# Nanobody substitutions against a Shewanella DUF413 protein

Target, a DUF413 domain-containing protein from Shewanella: MSNLKFRLSASHFYDDANFPRGFNRCGEFTRVQAELLTLYGLNMRALAAGMLLAENEEEQHFINVVNGIEAANTLIEFTWLKYMSLVTTPKRFFSLSGERNLSKQPALMPSSEY

Starting binder, a nanobody (VHH): QVQLVEYGGGSVQAGGYLRLSCVASGSNSIIDTMGWYRQAPGKERELVASILINGRTQYADSVKGRFTISRDNAKNTVYLQMNSLKPEDTAVYYCAAMLARGYNGPYWGQGTQVTVSS

Predicted starting complex, target first:
Amino acid sequence: MSNLKFRLSASHFYDDANFPRGFNRCGEFTRVQAELLTLYGLNMRALAAGMLLAENEEEQHFINVVNGIEAANTLIEFTWLKYMSLVTTPKRFFSLSGERNLSKQPALMPSSEY
Amino acid sequence: QVQLVEYGGGSVQAGGYLRLSCVASGSNSIIDTMGWYRQAPGKERELVASILINGRTQYADSVKGRFTISRDNAKNTVYLQMNSLKPEDTAVYYCAAMLARGYNGPYWGQGTQVTVSS
Repeated sequence: MSNLKFRLSASHFYDDANFPRGFNRCGEFTRVQAELLTLYGLNMRALAAGMLLAENEEEQHFINVVNGIEAANTLIEFTWLKYMSLVTTPKRFFSLSGERNLSKQPALMPSSEY
Repeated sequence: QVQLVEYGGGSVQAGGYLRLSCVASGSNSIIDTMGWYRQAPGKERELVASILINGRTQYADSVKGRFTISRDNAKNTVYLQMNSLKPEDTAVYYCAAMLARGYNGPYWGQGTQVTVSS
């Protein structure tokens, strides 16, 4: 991560409601992607929400990708888009129904039992 | 659930100053980012300034050198000192906040009117 121009967040990003075992143990992210979310996730979110201005081209490209102006081409961008898709698309727990059972414990559910 | 209330808006002559404050309440979580946005009639809402929990700040180019954002983490309060005000600073100013955890937010205040007459 030392050669990234993307700014480190002031503190670690965590989302226990959607990922009760953390990003690294949910099956959706590689170890590197989980680390990117943890170290950069607050700034990713702030840039995406327009609460932080880009200071460099990497951050500006990230904003453009989030706004649908440009295609994603960095691991940070792919990671954030995946995170947003997982947290903005609530999933019902389907283990009782049996249909579309990708995982009986989908990492997207707010409960740790999932 | 965070509630934000802005204070300090009003009318002032060009070249004057105002100080806005915004108090956040109802949060059990740490607020990472607080900021000020403004919306003039017929324009889109724009970021004016933001401040992170570690004190790091950013400003829109149009207000750099004139406006100063600061925060009091113990009171969950953000301030905007507005100096050398110009008529183009006339807008409704909104406070915003994002929590340090999860995807929820941003949370918005109701806004406070700032009017700068020439």

The site on the target includes a loop carrying Tyr14 and Asp16, a helix bearing Arg45 and Ala49, the following loop with Met51, Leu52 and Leu53, and a hydrophobic helical patch from Trp80 to Val87. Numbering is sequential along each chain, and residues belong to the binder unless marked as the target's. All structures and binding effects here are computed, not measured. Each variant is made from the baseline, the best design so far, and compared with it.

1. Asp32 grazes the target and Leu52 has no steady contact. Gln58 hydrogen-bonds to target Leu53 and Glu55, and Tyr103 rests against target Asn18, Tyr83 and Val87. Would Asp32Asn+Leu52Pro+Gln58Asn+Tyr103Phe bind any differently from the baseline? Prediction: No, essentially no differently. The shorter Asn58 loses both hydrogen bonds, while Phe103 contacts target Tyr83, Met84, Val87 and Thr88. Lost polar contacts and added hydrophobic packing may offset each other.

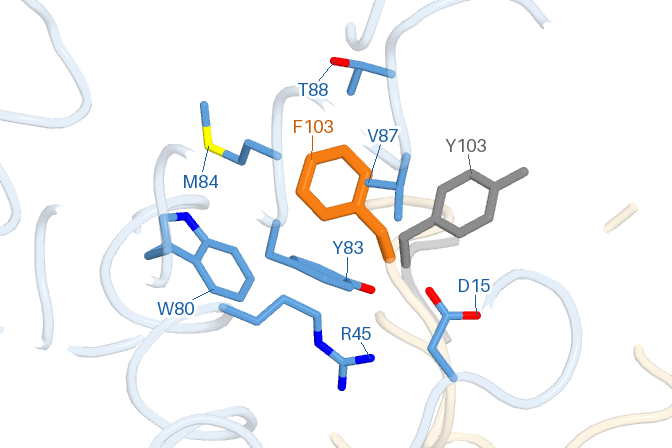
Tyr103Phe beside target Tyr83, Met84 and Val87, with the old side chain gray, the new one orange and target residues blue. Throughout, dashed lines are the polar contacts of just the one model drawn; some don't hold up in repeat predictions, and the text doesn't count them.

2. Met98, in CDR3, lies against target Arg45, Ala49 and Met51. Would Met98Trp hurt how the binder sticks? Prediction: Yes, it is expected to hurt. The variant cannot be placed reliably on the target. A rigid indole probably fits poorly where flexible methionine adapts.

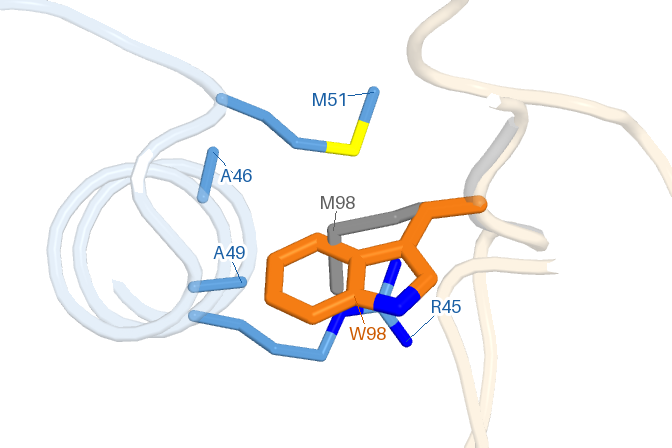
Met98Trp overlaid on the baseline pose, near target Arg45, Ala49 and Met51.

3. Tyr59, in CDR2, only brushes target Leu53. Is Tyr59Gly going to bind worse? Prediction: No, about equally. Glycine keeps that marginal contact, although Gln58 stops packing against target Leu52. The ring seems to contribute little to the interface.

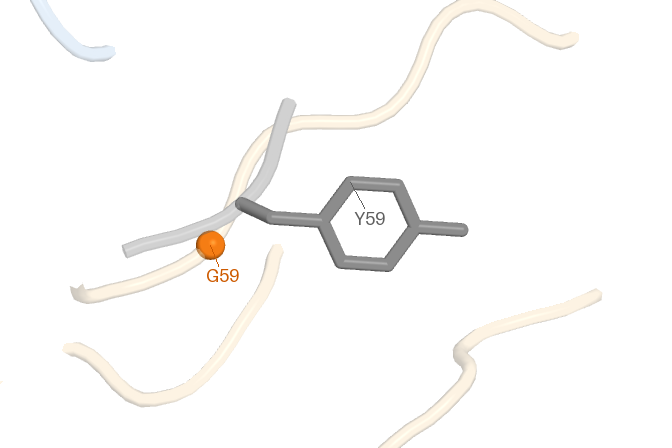
Tyr59Gly, with no target residue close enough to draw.

4. Asn54 touches target Ala10, Tyr59 is peripheral, and Met98 sits against target Arg45, Ala49 and Met51. Arg101 leans on target Tyr14 and forms a salt bridge with target Asp16. If built, would Asn54Leu+Tyr59Met+Met98His+Arg101Met beat the baseline? Prediction: Probably not; it would fall far short. No dependable pose emerges. A polar ring at 98 could spoil hydrophobic packing, but no single substitution can be blamed.

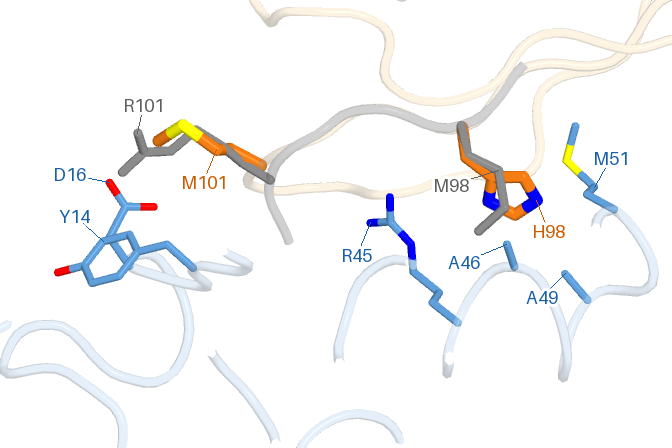
Met98His+Arg101Met overlaid on the baseline pose, with target Tyr14, Asp16, Arg45 and Met51.

5. The binder's Leu52, in CDR2, has no consistent partner. Could Leu52Asp cost the binder some grip? Prediction: No, the grip should stay as before. Aspartate finds no steady partner either, so its charge probably remains in solvent.

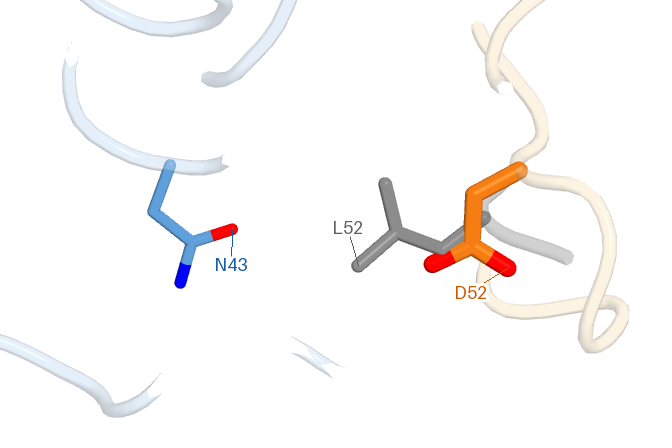
Leu52Asp near target Asn43.

6. Thr33, in CDR1, rests on target Met51. How, does Thr33Met change binding? Prediction: It leaves binding about as is. The longer side chain also reaches target Ala46 and Leu52, yet the wider contact brings no clear computed benefit.

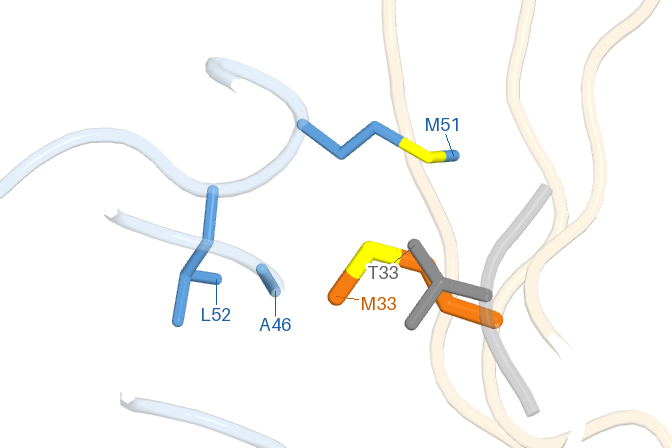
Thr33Met with target Ala46, Met51 and Leu52.

7. Asp32 is marginal, Arg101 pairs with target Asp16, and Tyr103 covers target Tyr83 and Val87. The Gly102 backbone hydrogen-bonds to target Tyr14 and Arg45. Would Asp32Met+Arg101Tyr+Gly102Met+Tyr103Ser bind any differently? Prediction: Yes, far more weakly. Its placement is uncertain. A side chain at 102 may distort the loop, and serine is probably too small and polar for the hydrophobic patch, though these effects are not separated.

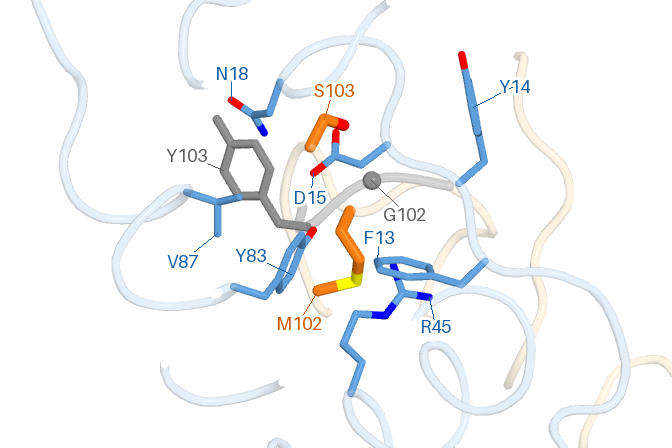
Gly102Met+Tyr103Ser overlaid on the baseline pose, with target Tyr14, Arg45, Tyr83 and Val87.

8. In CDR3, the Leu99 backbone hydrogen-bonds to target Arg45, while Ala100 skims target His12, Phe13, Leu42 and Arg45. Would Leu99Ala+Ala100Gly hurt how the binder sticks? Prediction: No, it should help, and this variant becomes the baseline. The backbone bond to target Arg45 moves to Gly100, and Asn104 also bonds to that arginine. Binder Leu52 now meets target Leu52, while Leu47 and Gln58 give up some contacts. Smaller residues may let the loop settle more comfortably around the arginine.

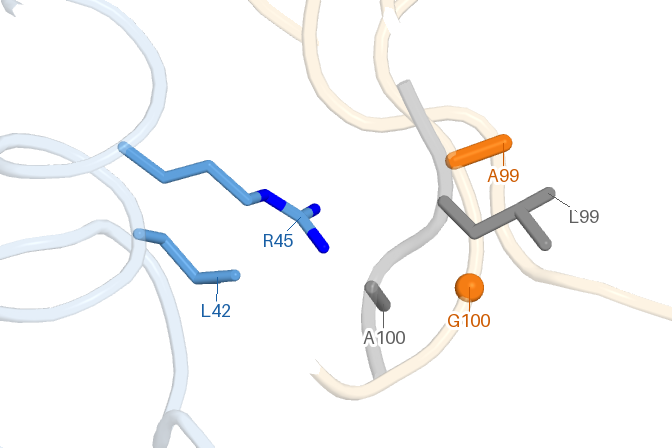
Leu99Ala+Ala100Gly beside target Leu42 and Arg45.

9. Arg101 lies against target Tyr14 and Asp16, making a salt bridge with the latter. Is Arg101Gly going to bind worse? Prediction: No, about equally. Glycine loses the bridge and only grazes target Tyr14 and Arg45. The ion pair may barely repay the cost of shedding water and immobilizing a long side chain.

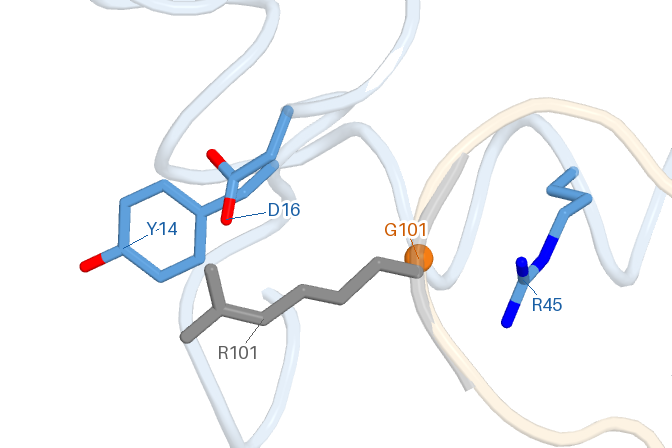
Arg101Gly with target Tyr14, Asp16 and Arg45.

10. Gly35 lightly touches target Met51, and Ile53 brushes target Ala10. The Gly100 and Gly102 backbones bond to target Arg45, and Gly102 also bonds to target Tyr14. If built, would Gly35Leu+Ile53Tyr+Gly100Asp+Gly102Trp beat the baseline? Prediction: Probably not; it would fall far short. Modelling gives no trustworthy arrangement. Replacing glycines so near the target plausibly causes crowding or backbone strain.

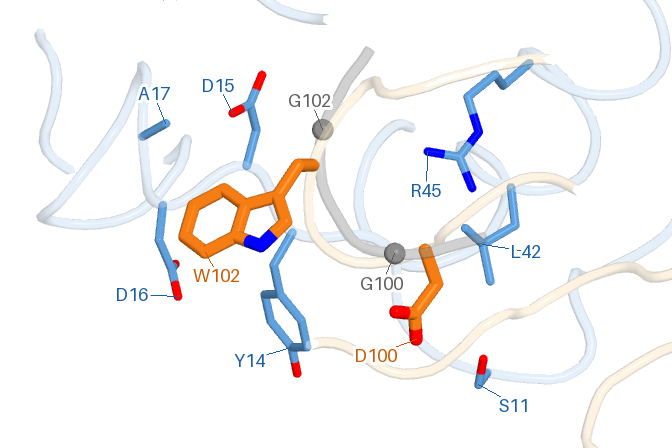
Gly100Asp+Gly102Trp with target Tyr14, Asp16, Leu42 and Arg45.

11. Binder Leu52 contacts target Leu52, Ala97 skims target Met51, and Gly105 has no steady partner. Tyr103 lies on target Trp80, Tyr83, Val87 and Thr88. Could Leu52Gln+Ala97Met+Tyr103Ile+Gly105Pro cost the binder some grip? Prediction: No, the modelled grip tightens, and all four substitutions join the baseline. Gln52 adds a hydrogen bond to target Asn43, Ile103 fits against target Trp80, Tyr83, Met84 and Val87, and Pro105 reaches target Ala107. Met97 stays marginal. Gln58 regains its bond to target Glu55, while Ser50 and Asn104 lose their hydrogen bonds. The new polar contact, aliphatic packing and a stiffer loop could each contribute.

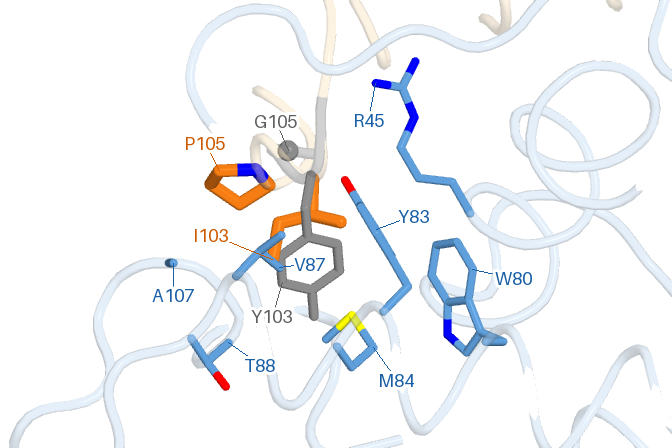
Tyr103Ile+Gly105Pro with target Trp80, Tyr83, Met84, Val87 and Ala107.

12. Ala99 grazes target Arg45, Arg101 pairs with target Asp16, Pro105 touches target Ala107, and Pro106 rests on target Ala49 and Met51. How does Ala99Leu+Arg101Asn+Pro105Gly+Pro106Leu change binding? Prediction: It erodes binding. Asn101 hydrogen-bonds to target Asp16, and the bond to target Arg45 shifts from Gly100 back to Leu99. Gly105 loses contact and Leu106 scarcely reaches target Met51. Removing both prolines may cost rigidity as well as packing.

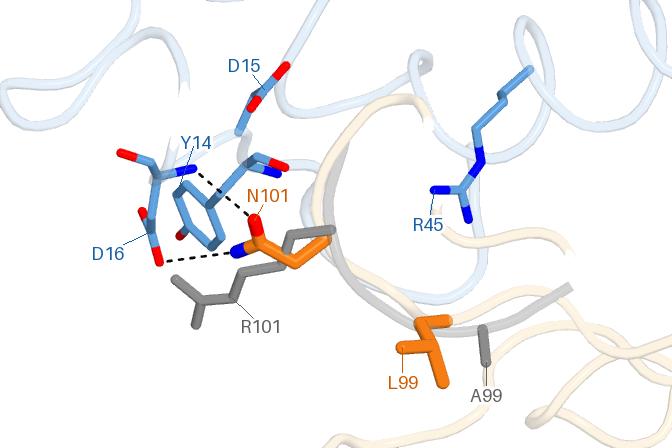
Ala99Leu+Arg101Asn near target Tyr14, Asp16 and Arg45.

13. Thr33 still sits against target Met51. Would Thr33Leu bind any differently from the baseline? Prediction: Yes, more strongly, so it is carried forward. Leu33 spans target Met51 and Leu52. Framework Trp108 gains contact with target Met51 as Ala96 loses it, and Tyr37 drops its bond to target Gly50. Methionine also reaches target Leu52 in variant 6, without benefit, so leucine's branched, less flexible shape or the changed baseline may make the difference.

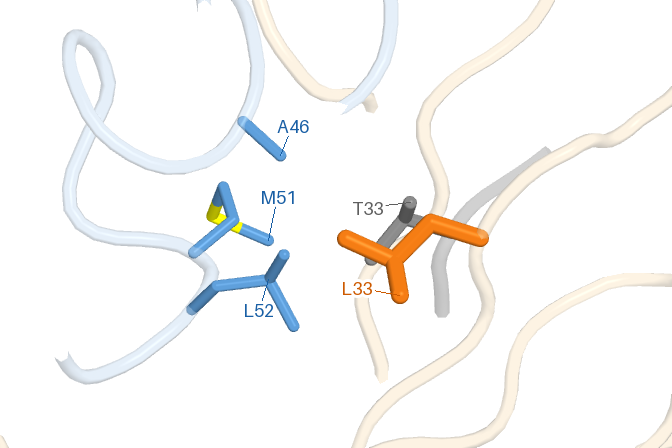
Thr33Leu with target Ala46, Met51 and Leu52.

14. Ile103 contacts target Trp80, Tyr83 and Met84, and Pro106 contacts target Met51. Would Ile103Leu+Pro106Trp hurt how the binder sticks? Prediction: Yes, it is expected to hurt badly. Both new residues keep those partners and add others. However, target Arg45 loses its Gly100 bond and a salt bridge it has with Asp32 in the baseline, bonding instead to the Ala99 and Arg101 backbones. The loop probably rearranges at a cost that extra packing cannot repay.

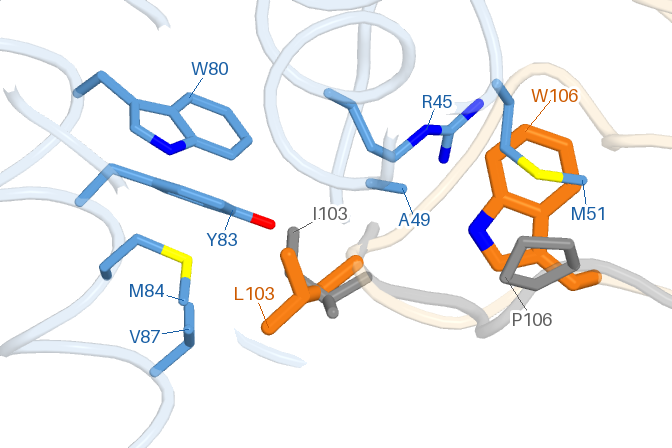
Ile103Leu+Pro106Trp with target Arg45, Met51, Trp80 and Tyr83.

15. Asn54 touches target Ala10, and Met98 nestles among target Arg45, Ala46, Ala49 and Met51. Arg101 pairs with target Asp16, and Asn104 brushes target Arg45. Is Asn54Glu+Met98Ser+Arg101His+Asn104Ser going to bind worse? Prediction: Yes, worse. Ser98 trades broad packing for a hydrogen bond to target Arg45, His101 loses the salt bridge, and contacts at 54 and 104 change little. Since Arg101 appears dispensable in variant 9, losing methionine is the likelier cause.

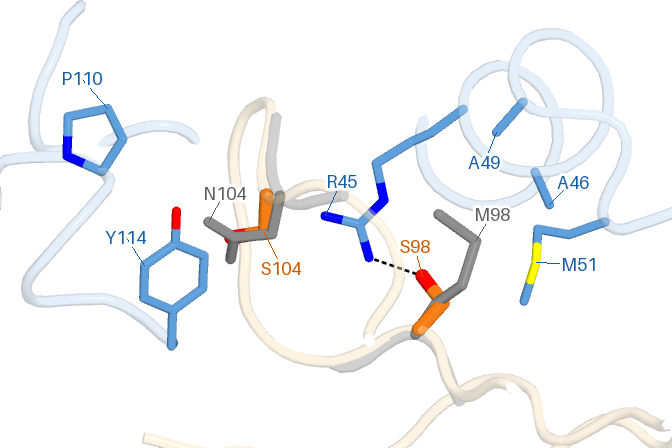
Met98Ser+Asn104Ser with target Arg45, Ala46, Ala49 and Met51.

16. Asn54 rests on target Ala10, while Gly102 bonds to the backbone of target Tyr14 and to target Arg45. If built, would Asn54Leu+Gly102Pro beat the baseline? Prediction: Probably not; it would fall far short. Leu54 barely reaches target Ala10. Pro102 meets target Phe13, Asp15 and Tyr83, but the bond to target Tyr14 disappears, as does that between Gly100 and target Arg45. Proline lacks a backbone NH and restricts loop shape, which probably explains much of the loss.

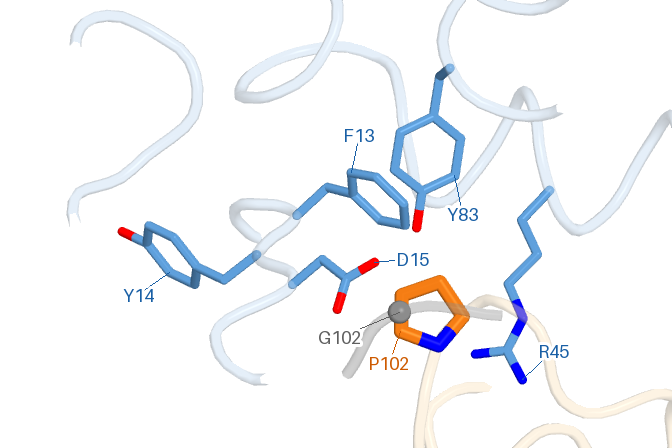
Gly102Pro among target Phe13, Tyr14, Asp15, Arg45 and Tyr83.

The best design overall is variant 13, which carries Thr33Leu+Leu52Gln+Ala97Met+Leu99Ala+Ala100Gly+Tyr103Ile+Gly105Pro. It is predicted to bind far better than the starting nanobody, with a confidently modelled interface.

Final binder: QVQLVEYGGGSVQAGGYLRLSCVASGSNSIIDLMGWYRQAPGKERELVASIQINGRTQYADSVKGRFTISRDNAKNTVYLQMNSLKPEDTAVYYCAMMAGRGINPPYWGQGTQVTVSS

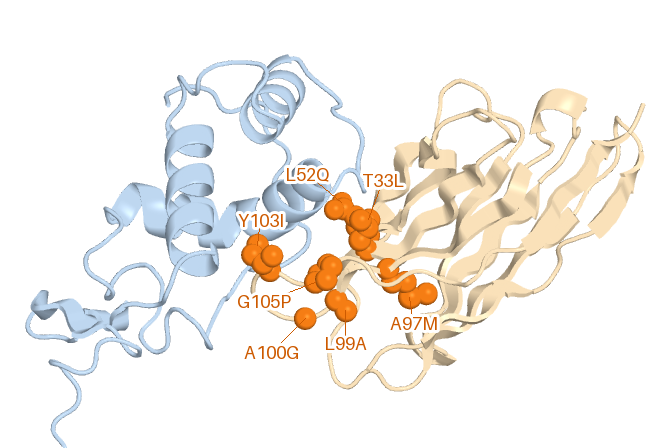
The final complex, with the target pale blue, the binder pale orange and substituted side chains as orange spheres.

The predictions favor a binder that surrounds target Met51 with hydrophobic side chains: leucine at 33, flexible methionine at 98 and compact proline at 106, supported by framework Tyr37 and Trp108. They also favor a hydrophobic residue such as isoleucine at 103, against target Trp80, Tyr83 and Met84. Small residues at 99 and 100 and glycine at 102 appear to let the CDR3 backbone bond to target Arg45 and Tyr14. Asp32, Gln52 and Gln58 supply further polar contacts, while the side chains at 59 and 101 seem to matter little. The predictions argue against rings or small polar residues at 98 and against replacing Gly102 or Pro106, although only Met98Trp among these is tested alone.